User: The target is an HTH domain-containing protein from Cytophagales.

Target sequence: MDFITYATRLEYLIDLARKDKIPSPHILGKKFECSERTVRRMINVLRDKGFVIKYDAKNQKYSCLKS

Starting nanobody, numbered sequentially like the target: EVQLVESGGGLVQPGGSLTLSCAASGSSRPLIIMAWYRQAPGKKRELVAGIVLDIFTRYMDSVKGRFTISRDNAKNSVYLQMNSLRAEDTAVYYCAAGDYPRGTEYEYWGQGTLVTVSS

Modelled complex:
């Protein structure tokens, strides 16, 4: 994935994280036209930078805590 | 209209250092994605370093540990600190920038600044 595409997706995810509005990996996978594994990897990049993002597998929902 | 203007290129000896600057004018807000590309004669233009906001950076493998990208949002500028320069770093260096959510293409490119690493 080239840098401009990667960067645009990361910024989109940052905006959603700040709003506590990250949708499920399925929805993001469809939006980005990539696998759910790729989506989870991008979420982990945000976690590595200090975003506190929890995933509730039962409800398939992310929650983002104030850091 | 946004315009990107590079500066700081020049002639430097191997092992030397150089700082490139790229100023964006005509934008009322900081550009979201900024990057440095380079192109040597007969080669494809390649990513050197990129920055998203002031949070995420990426470097090509051959420059990791030697080059540092940074930005100053108040000046709407991006910088490339180049240390331990080598002959293979000789190229025209271009500043590129994109807005959220423009997708897969940079909207703006600078004119380029020449970096020559030679004895």
């Amino acid at each position: 994935m080239d840098f401009i595409t990667y960067a645009t997706r990361l910024e989109y995810l940052i905006d959603l994280a700040r709003k506590d509005k990250i949708p499920s990996p399925h929805i993001l996978g469809k939006k980005f036209e990539c696998s759910e594994r790729t989506v989870r990897r991008m979420i982990n990049v945000l976690r590595d930078k200090g975003f506190v993002i929890k995933y509730d597998a039962k409800n398939q929902k992310y929650s983002c805590l104030k850091s | 209209e946004v315009q990107l203007v590079e500066s700081g290129g020049g002639l430097v000896q191997p092992g030397g250092s150089l700082t490139l600057s790229c100023a964006a004018s005509g934008s009322s807000r900081p550009l979201i994605i900024m990057a440095w590309y380079r192109q040597a004669p007969g080669k494809k233009r390649e990513l050197v370093a990129g920055i998203v906001l002031d949070i995420f950076t990426r470097y090509m493998d051959s420059v990791k540990g030697r080059f540092t990208i940074s930005r100053d949002n108040a000046k709407n500028s991006v910088y490339l600190q180049m240390n331990s320069l080598r002959a293979e770093d000789t190229a025209v260096y271009y500043c590129a920038a994109g807005d959220y959510p423009r997708g897969t293409e940079y909207e703006y490119w600078g004119q380029g600044t020449l970096v020559t690493v030679s004895s």

Model: The structures and outcomes described here are computed predictions, not measurements, and real binding may differ.

User: What does Y100R in the binder's CDR3 do?

Model: It is predicted to strengthen binding and joins the parent sequence. Tyr100 rests against the target's Glu11 and Tyr12, whereas arginine only grazes Thr8 and Glu11. A positive charge near the acidic Glu11 may be worth more than the lost packing.

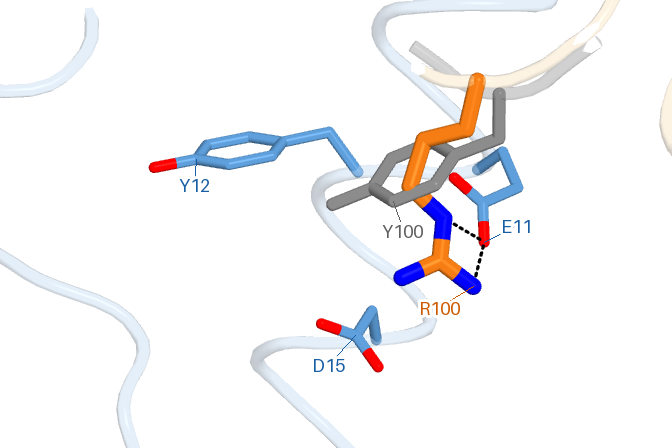
Y100R beside target Glu11, Tyr12 and Asp15, with the old side chain gray, the new one orange and target residues blue. Each close-up shows one of several predicted models, with close polar atoms joined by dashes; a bond that most other predictions lack is treated as absent in the text.

User: And F56G in CDR2 together with T104Y in CDR3?

Model: This variant underperforms in silico and is dropped. Phe56 covers a largely hydrophobic target patch of Leu10, Ile14, Val45, Leu46 and Lys49, which glycine hardly reaches. Position 104 trades packing against target Thr5 for a faint touch on Ile4, and binder Gly103 loses its backbone hydrogen bond to target Thr8. Either mutation could be responsible.

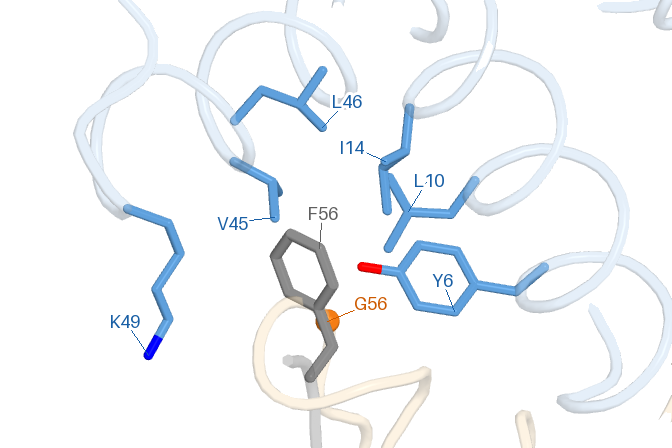
F56G with target Tyr6, Leu10, Ile14, Val45, Leu46 and Lys49.

User: What about G50R in CDR2?

Model: Predicted binding is far weaker, so Gly50 stays. The glycine lies just within reach of target Phe3, and with arginine the binder cannot be placed reliably. There may be no room for a long side chain.

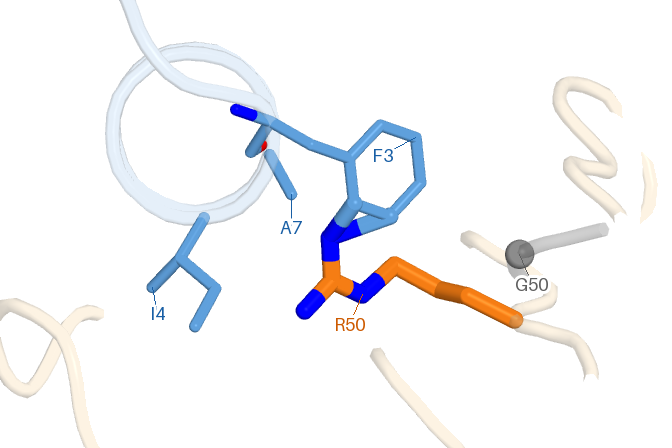
G50R near target Phe3, Ile4 and Ala7.

User: How does V52K with R100N fare?

Model: It is far inferior by the score and is discarded. In the parent sequence, CDR2's Val52 sits against target Phe3 and Ala7, while Arg100 skims Thr8 and Glu11. The variant yields no dependable complex. Putting lysine on a nonpolar surface could be costly, as could removing arginine's charge.

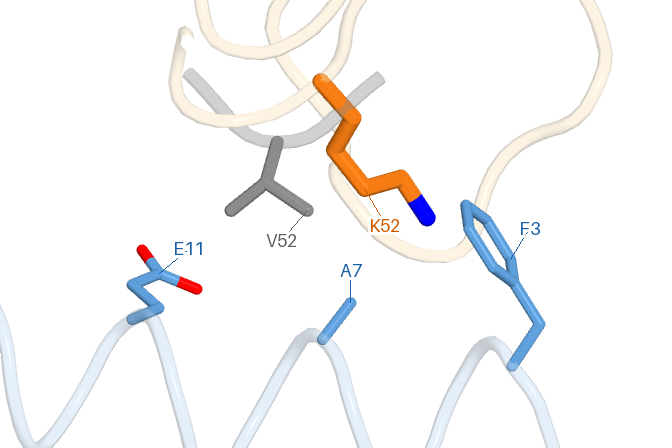
V52K with target Phe3, Ala7 and Glu11.

User: What happens with I32G in CDR1?

Model: It outperforms the parent sequence in silico and is carried forward. Ile32 leans on target Glu11, which glycine scarcely meets, and binder Ile55 gains contact with target Phe51. Removing a hydrophobic group from beside a charge may help the loops settle.

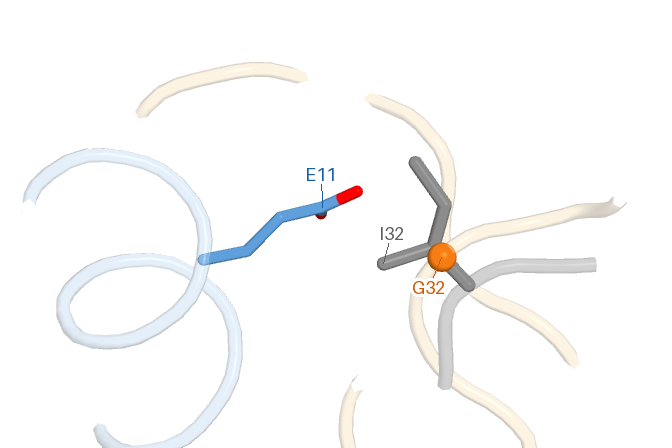
I32G next to target Glu11.

User: And E105P in CDR3?

Model: It is predicted to weaken binding, so Glu105 remains. The glutamate only brushes target Ile4, while proline lies against Thr8. However, binder Gly103 loses its hydrogen bond to Thr8, and binder Ile33 exchanges target Ile4 for Glu11. Proline's rigid backbone may distort the loop.

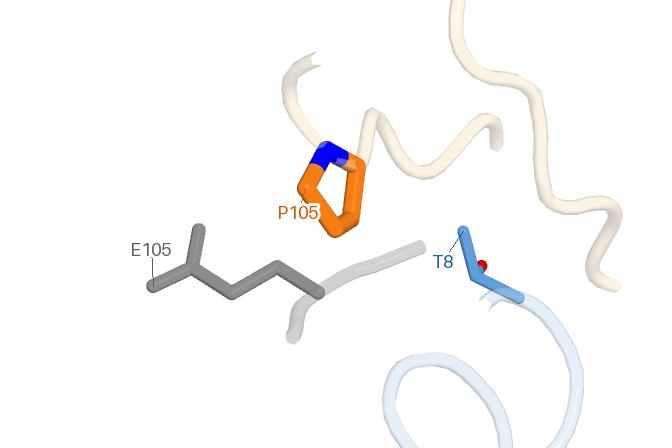
E105P near target Thr8, with the old binder overlaid on the new pose.

User: What do I33V in CDR1 and P101R in CDR3 do together?

Model: Predicted binding is stronger, and both enter the parent sequence. Valine keeps isoleucine's contacts with target Ile4, Ala7 and Thr8. Pro101 grazes target Thr8, whereas arginine finds no lasting partner, and binder Ala35 leaves target Phe3. These contacts do not explain the gain, and neither mutation can be credited alone.

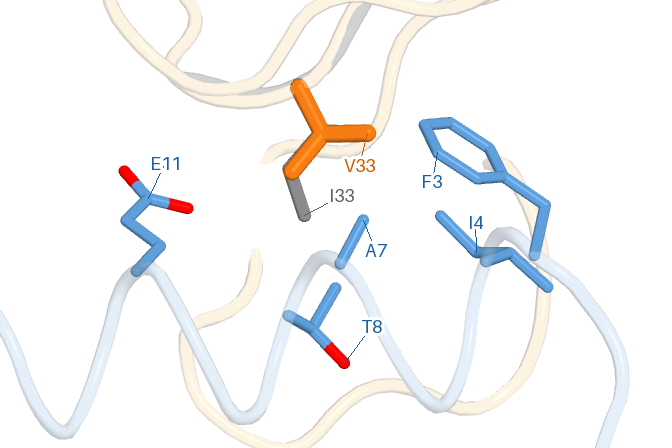
I33V with target Phe3, Ile4, Ala7, Thr8 and Glu11.

User: What about G50W plus T104Y?

Model: The pair is predicted to be very harmful and is not kept. Before the mutations, Gly50 sits near target Phe3 and Thr104 rests on target Thr5; afterward, no trustworthy arrangement emerges. Crowding at position 50 would also fit G50R, though Tyr104 may contribute.

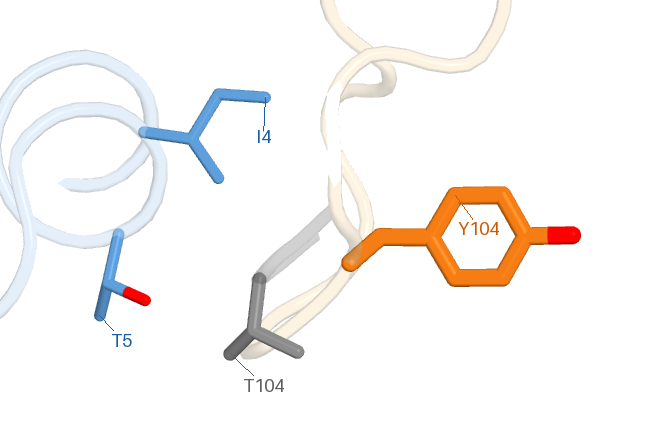
T104Y beside target Ile4 and Thr5.

User: And G98K with R101Y, both in CDR3?

Model: This variant is inferior by the score, so the parent sequence stands. Gly98 hardly reaches target Ile4, while lysine contacts Ile4 and Thr8 and forms a salt bridge with Glu11. Tyr101, unlike arginine, hydrogen-bonds to target Asp15, but binder Val33 loses target Thr8. The new polar pairs may not repay the cost of shedding water.

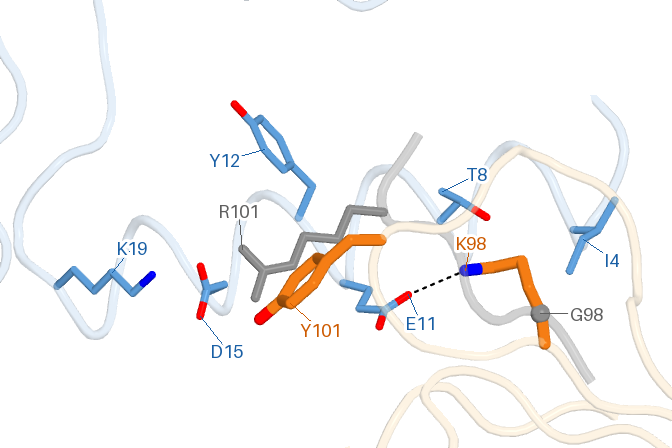
G98K and R101Y with target Ile4, Thr8, Glu11, Tyr12, Asp15 and Lys19.

User: How does Y106L in CDR3 compare?

Model: It underperforms by a wide margin in silico, and Tyr106 is retained. Both side chains contact target Ile4, but the interface shifts. Binder Val33 and Val52 gain target Phe3, while binder Val33, Leu53 and Ile55 lose target Thr8, Glu11 and Phe51, respectively. The tyrosine ring may help orient the whole binder.

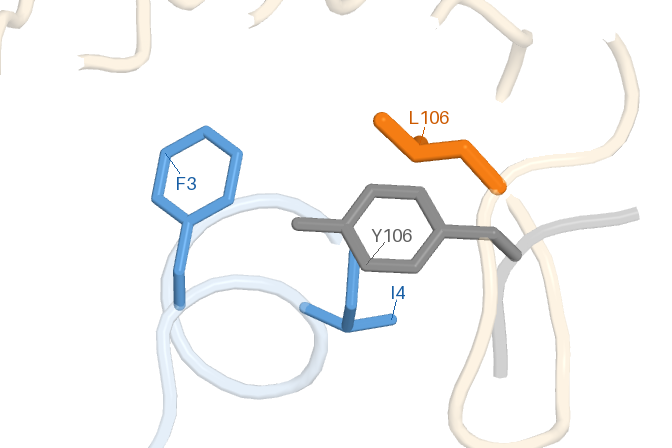
Y106L near target Phe3 and Ile4.

User: What does V52H do?

Model: It is predicted to weaken binding greatly and is rejected. Histidine keeps valine's current target partners, Ala7 and Glu11, adding Phe3 and a hydrogen bond to Glu11. Further hydrogen bonds appear elsewhere, yet binder Leu53 and Ile55 both lose target Ile14. A larger, polar residue may push CDR2 out of place, which would also fit the variant containing V52K.

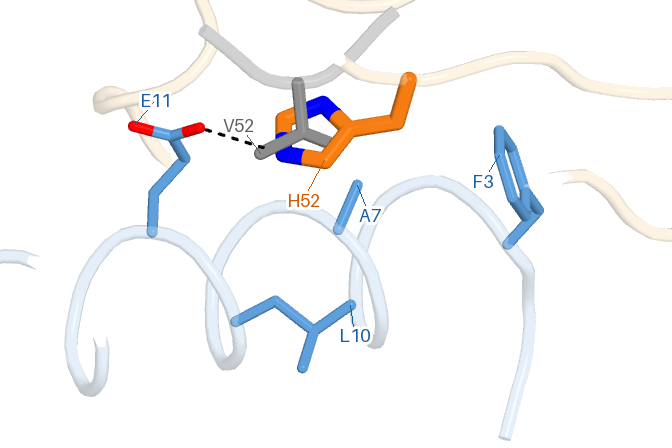
V52H with target Phe3, Ala7, Leu10 and Glu11.

User: And the neighboring mutation, L53N?

Model: Predicted binding is weaker, so Leu53 stays. Leucine lies against target Glu11 and Ile14; asparagine still meets Ile14 and hydrogen-bonds to Glu11. Its amide is probably a poorer partner for the hydrophobic Ile14.

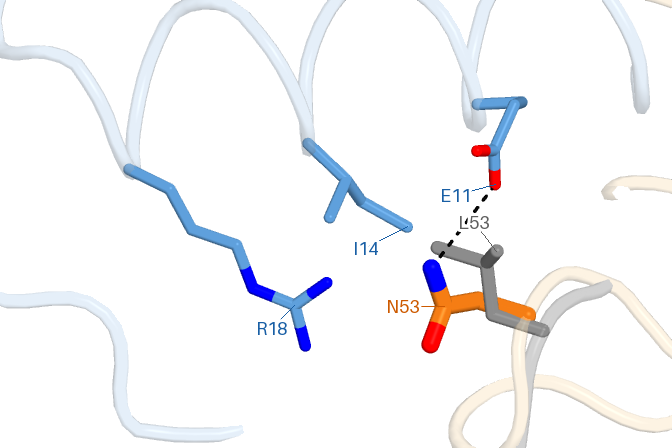
L53N beside target Glu11, Ile14 and Arg18.

User: What about R58L in CDR2?

Model: It is predicted to be harmful and is set aside. Arg58 spans target Phe3 and Tyr6, but leucine holds only Phe3, and binder Val33 swaps target Thr8 for Glu11. Arginine's length and flat, charged tip plausibly suit these aromatic rings.

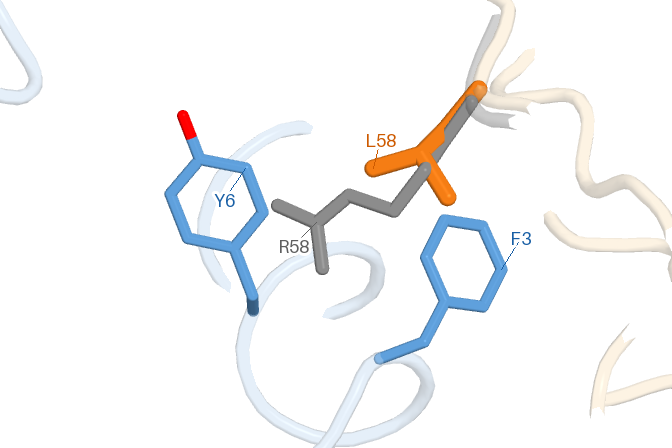
R58L with target Phe3 and Tyr6.

User: How does F56Q fare?

Model: It is inferior by the score, leaving Phe56 in place. Glutamine keeps target Leu10 and hydrogen-bonds to Tyr6, but gives up Ile14, Val45, Leu46 and Lys49. Binder Arg58 also loses target Tyr6. One polar bond apparently cannot replace broad hydrophobic coverage.

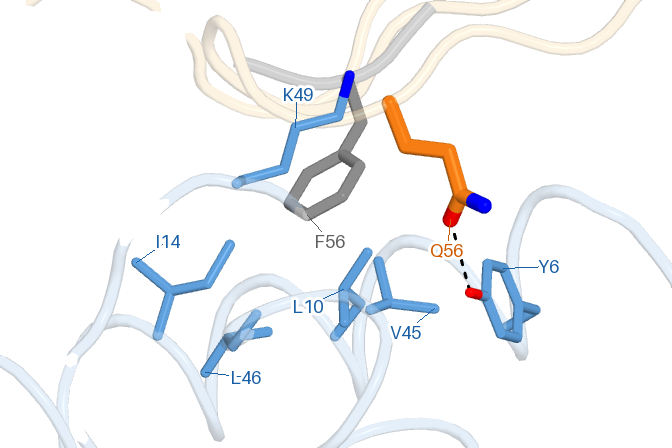
F56Q among target Tyr6, Leu10, Ile14, Val45, Leu46 and Lys49.

User: What happens with R58I?

Model: It underperforms in silico and is not adopted. Isoleucine keeps target Phe3 but loses Tyr6. Binder Val33 retains target Thr8 this time, which points to the missing Tyr6 contact as the cost shared with leucine.

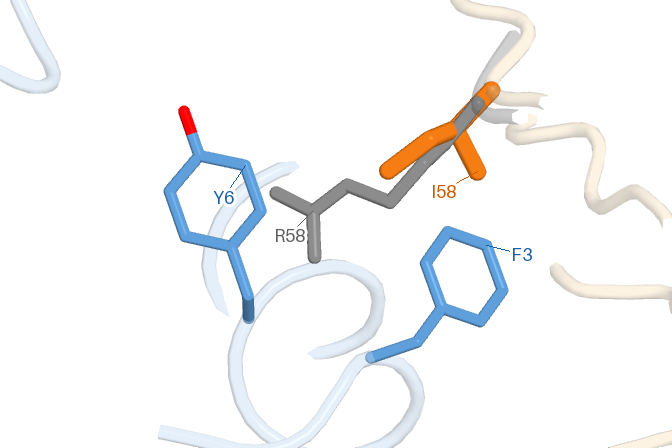
R58I near target Phe3 and Tyr6.

User: And R58M?

Model: It is predicted to weaken binding, so the parent sequence keeps Arg58. Although flexible and unbranched, methionine also contacts target Phe3 without Tyr6. Hydrophobicity alone seems insufficient here.

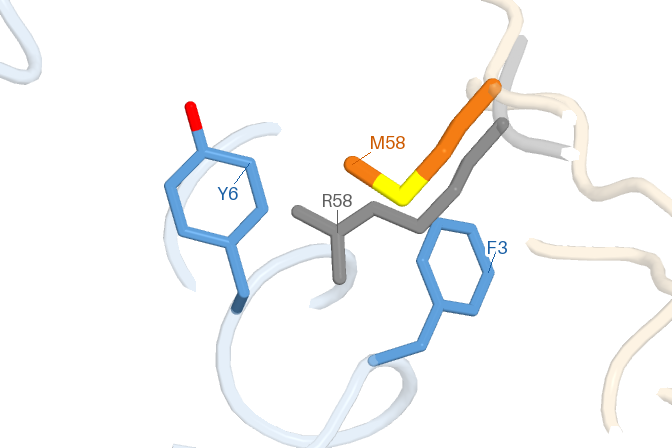
R58M beside target Phe3 and Tyr6.

User: Which design is best overall, and what does this target want from a binder?

Model: The best carries I32G, I33V, Y100R and P101R. It is far superior to the start by the score, and its interface is predicted with moderate confidence.

Final sequence: EVQLVESGGGLVQPGGSLTLSCAASGSSRPLGVMAWYRQAPGKKRELVAGIVLDIFTRYMDSVKGRFTISRDNAKNSVYLQMNSLRAEDTAVYYCAAGDRRRGTEYEYWGQGTLVTVSS

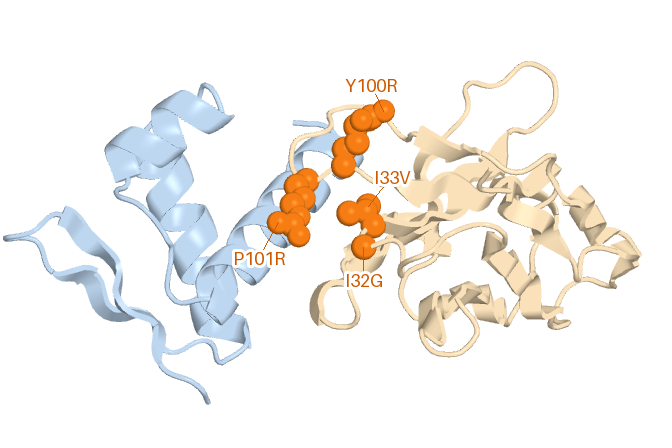
The final complex, with the target pale blue, the binder pale orange and side chains that differ from the start as orange spheres.

The predictions favor a mostly hydrophobic CDR2: aromatic Phe56 over the target's Leu10, Ile14, Val45 and Leu46, nonpolar Leu53 and Ile55 around target Ile14, and compact Val52 on target Ala7. They prefer the binder's long Arg58 across target Phe3 and Tyr6, its Val33 and aromatic Tyr106 on target Ile4, and an intact hydrogen bond from its Gly103 backbone to target Thr8. At the binder's periphery, they favor glycine at 32 and arginine at 100, near target Glu11.

They disfavor bulk at binder position 50, large polar residues at 52, proline at 105, and trading hydrophobic packing at 53 or 56 for a hydrogen bond.